A lone aromatic residue, a phenylalanine, sits among the helical residues of this site on a DUF1844 domain-containing protein from the PVC group. The binder is a nanobody (VHH). All structures and binding outcomes here come from computation, not measurement.

Target sequence: MPEASFSFFVTTLAMQATIALGDVPEPQTNKSQENLPQAKFIVDTLGMLQEKTKGNLTQEEAALIEGVLYELRMSYVQKTGGKK

Starting nanobody: QVQLVESGGGLVQTGGSLRLSCAASGRTFLIIGTGWFRQAPGKEREFVSSIDVFDGSTFYANSVKGRFTISRDNAKNTVYLQMNSLKAEDTAVYYCAASYDFSRPLISPSVADYWGQGTQVTVSS

Here is the predicted structure of the unmutated complex.
Amino acid sequence: MPEASFSFFVTTLAMQATIALGDVPEPQTNKSQENLPQAKFIVDTLGMLQEKTKGNLTQEEAALIEGVLYELRMSYVQKTGGKK
Amino acid sequence: QVQLVESGGGLVQTGGSLRLSCAASGRTFLIIGTGWFRQAPGKEREFVSSIDVFDGSTFYANSVKGRFTISRDNAKNTVYLQMNSLKAEDTAVYYCAASYDFSRPLISPSVADYWGQGTQVTVSS
């Protein structure tokens, strides 16, 4: 069992968003489905966490959430054709 | 999308050592487990070793315990397999694999979600 950490929490949210975007299958069912409202909610939550933690992250933690947000936002934009 | 690139394979004499590297790129936050599998000619791909990203748990096939050591450099998104006391039966193509499944350790090919292209290891007398 890993210890609770910012990196672990962000990774779990990022995974849920990736599944909701339909970018990887759900591990338990092995099925891919898009749930774009759920994906947007999780991406927005990660953005809020980044802002609330600004100035309090290690270099590794900051790089992780920045990279996660970049990838997830790019995927969301592609799935919606650029609409918000 | 995750890309895995192996390096470090080659020809080595029985009793020798090699160090394999697996560099990950792309959406590396999807990598929960990383490990090594191998396939000798005419055989199925078999588990060698794996490591979990968050708790550092390591797993080894019985045939390599005590001879191989897996380690991870989180800063470089790179996993290493130090192979010592190599034997002829270690000759195979070695594949790096990665999994995003939190619920299962990466000890079977069916758990792997991403694969590298493989690197040949040949052990000769």

Numbering is sequential along each chain, not by an antibody scheme. Every variant mutates the working design, the best so far, and is compared with it.

## Variant 1

What happens with I32A+D55Y, in the nanobody's CDR1 and CDR2?

Result: Predicted affinity falls. I32 only grazes the target's T11 and M15, while D55 rests against its P2. Alanine shortens one side chain and tyrosine adds bulk to the other, but the variant has no reliable placement, so the cause is unclear.

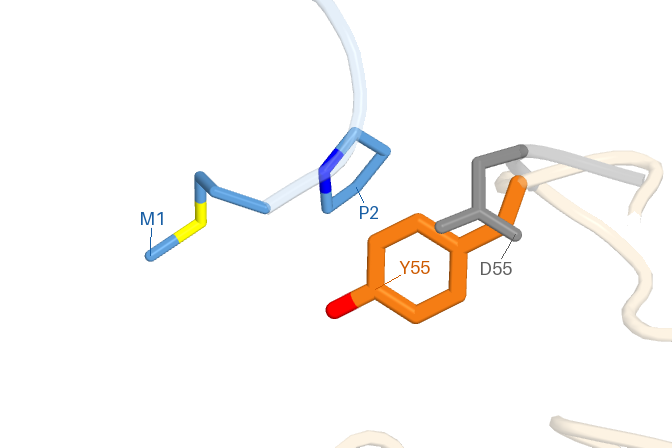
D55Y beside target M1 and P2, with the old side chain gray, the new one orange and target residues blue. Each close-up shows one of several predicted models, with close polar atoms joined by dashes; the text goes by what most predictions agree on, which may be fewer bonds.

## Variant 2

How does F54Q, in CDR2, fare?

Result: Predicted affinity falls sharply, and the modelled binding position becomes uncertain. F54 lies against target P2, S7, F8 and T11. Polar, flexible glutamine probably cannot replace a flat hydrophobic ring beside proline and phenylalanine.

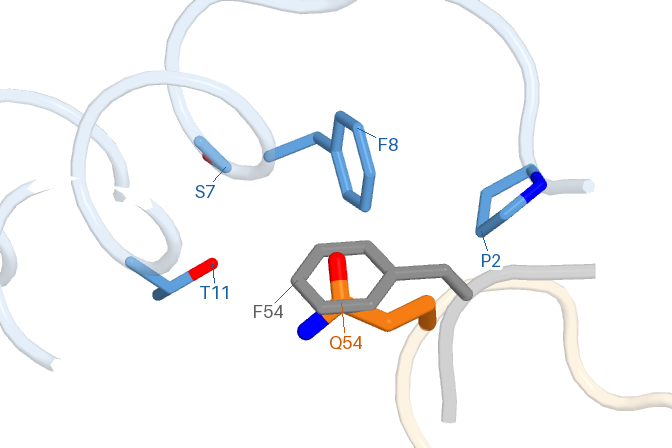
F54Q near target P2, S7, F8 and T11.

## Variant 3

What if CDR1 changes as well, in L30K+F54Q?

Result: Again predicted affinity drops steeply, with no dependable pose. L30 packs against target M15 and T18, where a charge may be unwelcome. F54Q alone causes a large loss, however, so lysine's share is unknown.

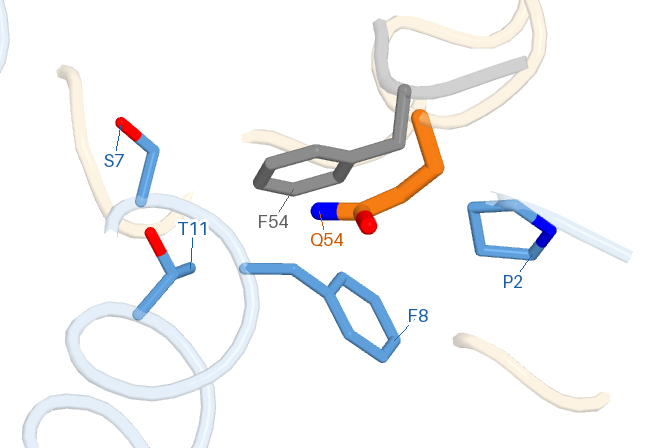
F54Q, laid onto the earlier design's pose, near target P2, S7, F8 and T11.

## Variant 4

What follows from F54Y+Y100L, in CDR2 and CDR3?

Result: There is a large fall in predicted affinity, and no trustworthy complex. Y100 touches target M15, V24 and P27 and hydrogen-bonds to the P25 backbone. Leucine lacks its ring and hydroxyl, while F54Y adds a hydroxyl to the ring beside target F8. Either could be costly.

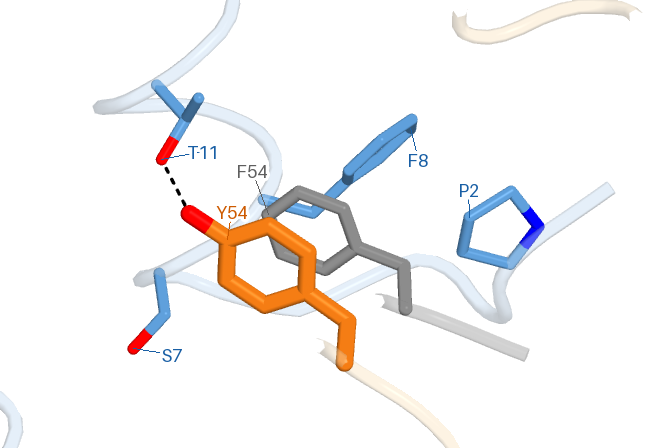
F54Y beside target P2, S7, F8 and T11.

## Variant 5

How do CDR1 and CDR3 respond to I32R+Y100P?

Result: Predicted affinity falls a long way, leaving the pose unresolved. Arginine puts a long, charged chain where I32 brushes target T11 and M15. Proline removes the ring lying against V24 and P27 and may distort CDR3. Their effects cannot be separated.

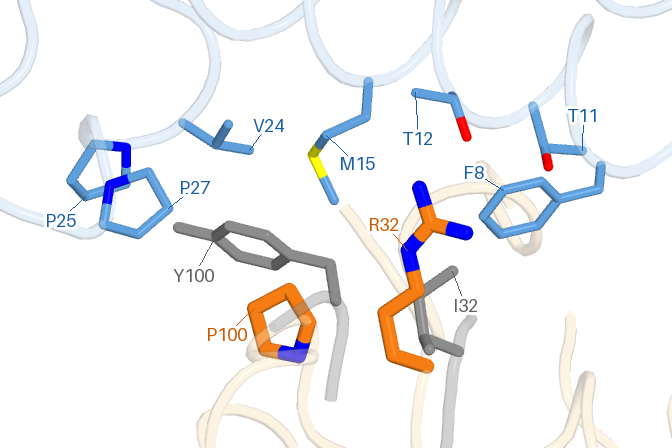
I32R+Y100P among target residues including T11, M15, V24, P25 and P27.

## Variant 6

What does R27S+F54W, in CDR1 and CDR2, do?

Result: Predicted affinity is much lower, and the placement is doubtful. R27 forms salt bridges with target D23 and E71, which short, neutral serine cannot make. Tryptophan may also be too broad for the space F54 fills beside target F8 and T11.

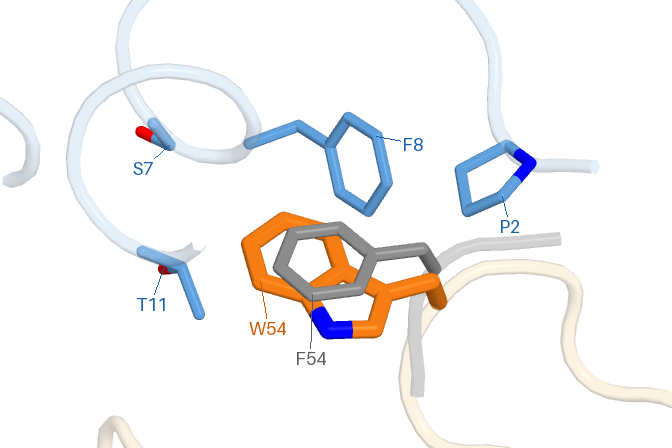
F54W near target P2, S7, F8 and T11.

## Variant 7

Where does I107T, in CDR3, leave the design?

Result: Predicted affinity is essentially unchanged. Neither isoleucine nor threonine keeps steady contact with the target, which probably explains why added polarity matters little here. The working design is still the starting sequence.

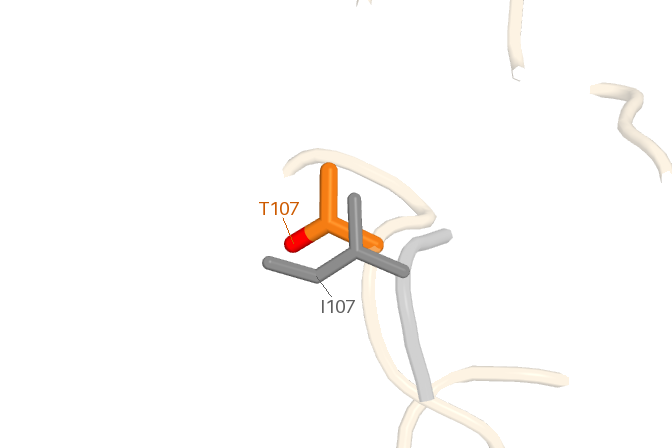
I107T, with no target residue close enough to be drawn.

## Variant 8

What is the effect of F29K in CDR1?

Result: This mutation lowers predicted affinity greatly, and no convincing pose emerges. F29 packs against target A14, V68 and E71. Lysine could in principle pair with the glutamate, but the nonpolar alanine and valine seem to call for a ring instead.

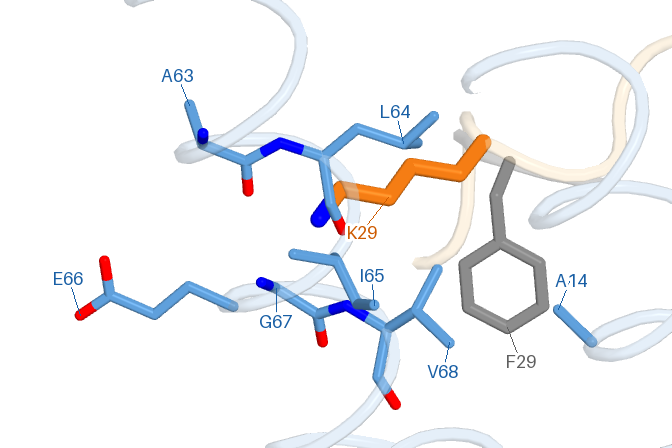
F29K, laid onto the earlier design's pose, near target residues including A14, L64 and V68.

## Variant 9

How does F102M, in CDR3, compare?

Result: Predicted affinity rises, and F102M enters the working design. F102 packs against target F8, T11, T12 and M15, whereas methionine keeps only the contact with F8. A flexible hydrophobic chain is evidently acceptable, but the reduced contact does not explain the gain.

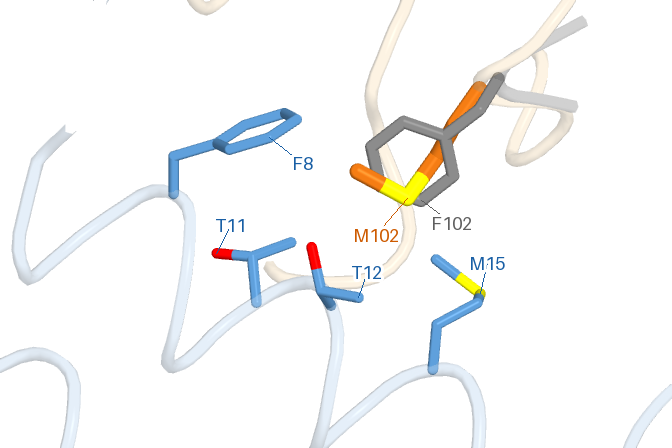
F102M beside target F8, T11, T12 and M15.

## Variant 10

What comes of F29Y+Y100R, in CDR1 and CDR3?

Result: Predicted affinity goes up, and both mutations join F102M in the working design. Y29 preserves the packing on target A14, V68 and E71, and gains a hydrogen bond to T18. R100 still lies against target M15 and V24, presumably through its hydrocarbon stem, but loses the P27 contact and the P25 hydrogen bond. The new bond to T18 is a plausible benefit, though neither mutation is tested alone.

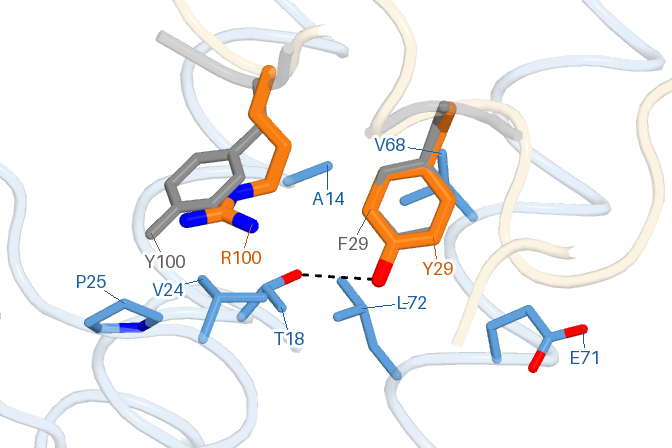
F29Y+Y100R among target residues including A14, T18, V24, P25, V68 and E71.

## Variant 11

How does Y29R+F54W, in CDR1 and CDR2, perform?

Result: Predicted affinity plunges, and the complex cannot be modelled with confidence. Arginine replaces the ring that covers target A14 and V68 and bonds to T18, echoing F29K. Tryptophan enlarges F54, which now touches target S7, F8 and T11. Both may contribute.

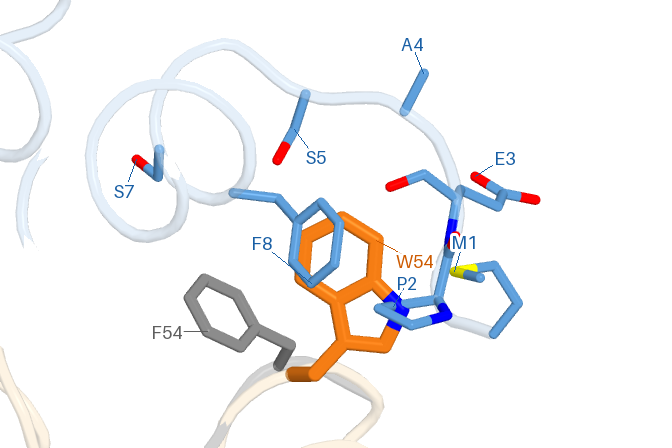
F54W, laid onto the earlier design's pose, near target residues including P2, S7 and F8.

## Variant 12

What about G26D+F54W, in the same loops?

Result: The fall in predicted affinity is large, and the pose unreliable. G26 makes no lasting target contact, though replacing glycine could restrict CDR1. F54W recurs in large losses with different partners, suggesting that its bulk fits poorly against target S7, F8 and T11.

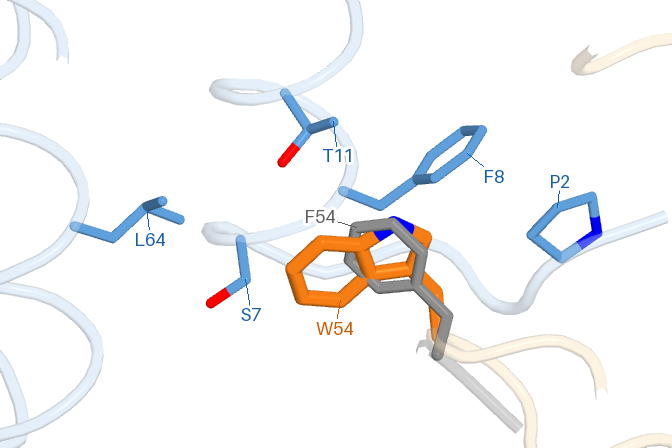
F54W near target P2, S7, F8, T11 and L64.

## Variant 13

What happens within CDR1 with Y29G+L30V?

Result: Predicted affinity decreases markedly, with no settled binding position. Glycine removes the side chain that meets target A14, T18, V68 and E71, and valine shortens L30's reach toward M15 and T18. Together they probably leave this surface poorly covered.

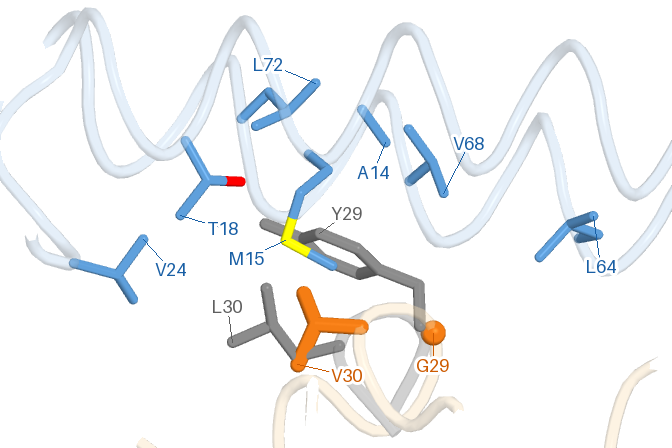
Y29G+L30V, laid onto the earlier design's pose, near target residues including A14, M15, T18 and V68.

## Variant 14

How does G26N+F54Y, in CDR1 and CDR2, turn out?

Result: Predicted affinity ends up far lower, and the placement is uncertain. G26 has no steady contact to lose, although asparagine may alter the loop. A second large loss involving F54Y hints that even an added hydroxyl sits badly near target S7, F8 and T11.

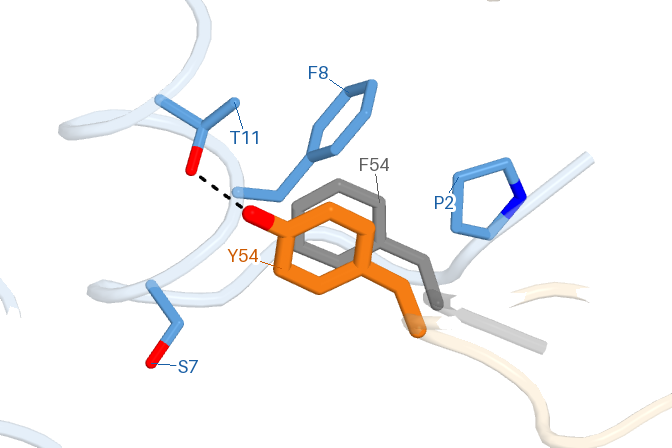
F54Y against target P2, S7, F8 and T11.

## Variant 15

What does L30T+F54M do in CDR1 and CDR2?

Result: Predicted affinity falls heavily, without a credible pose. Threonine offers target M15 and T18 less nonpolar surface than leucine does. Methionine is hydrophobic but lacks the flat face that F54 presents to target F8 and its neighbours. Neither can be singled out.

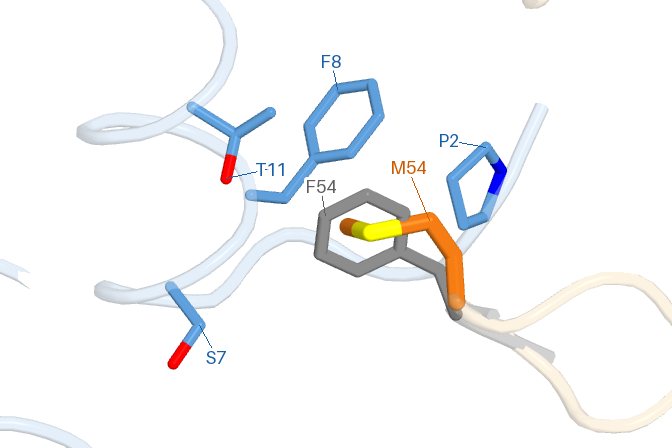
F54M, laid onto the earlier design's pose, near target P2, S7, F8 and T11.

## Variant 16

What is the outcome of M102F+D113N, both in CDR3?

Result: Predicted affinity rises, and this becomes the working design. M102 by now touches target F8 and T12, and the restored phenylalanine reaches T11 and M15 too. Position 113 loses a negative charge and has no steady target contact before or after. Since the opposite swap, F102M, was also a gain, the ring cannot simply take the credit: D113N or the changed context of Y29 and R100 may matter.

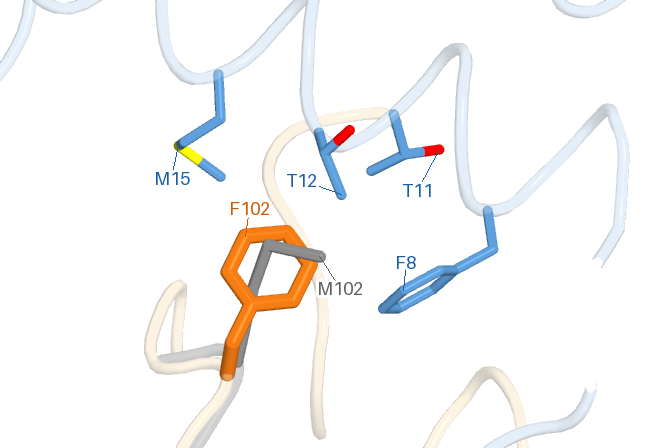
M102F beside target F8, T11, T12 and M15.

## What the target wants

Variant 16 is the best design overall, differing from the start by F29Y+Y100R+D113N. Its predicted affinity is far higher than the start's, and its interface is modelled with confidence.

Final nanobody: QVQLVESGGGLVQTGGSLRLSCAASGRTYLIIGTGWFRQAPGKEREFVSSIDVFDGSTFYANSVKGRFTISRDNAKNTVYLQMNSLKAEDTAVYYCAASRDFSRPLISPSVANYWGQGTQVTVSS

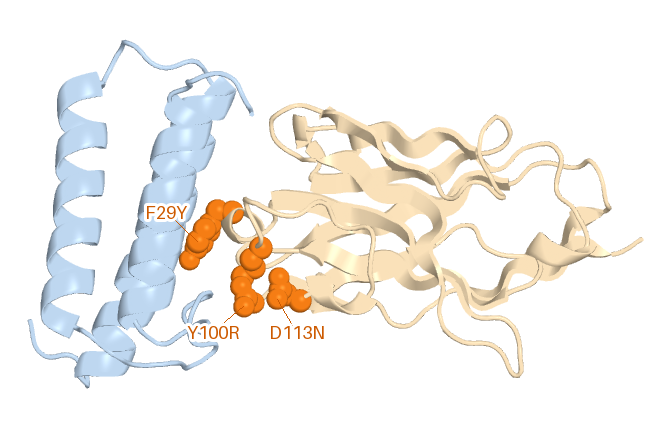
The whole final complex, with the target pale blue, the nanobody pale orange and side chains that differ from the start as orange spheres.

The predictions favor hydrophobic coverage of the target's helical face from S7 to T18, with polar partners around it. Nanobody position 54 appears to need phenylalanine against target P2, S7, F8 and T11. Position 29 favors an aromatic ring over target A14 and V68, and tyrosine there can also bond to T18. Position 102 accepts phenylalanine or methionine against target F8.

Around these, the best design keeps L30 and I32 against target M15, D55 against P2, and R27 salt-bridged to D23, while R100 lies along M15 and V24. These preferences are less certain, because none of these positions is mutated alone.

The predictions argue against lysine at 29 and glutamine at 54. With paired mutations as the only evidence, they also discourage arginine or glycine at 29, tyrosine, tryptophan or methionine at 54, and smaller or charged residues at 30.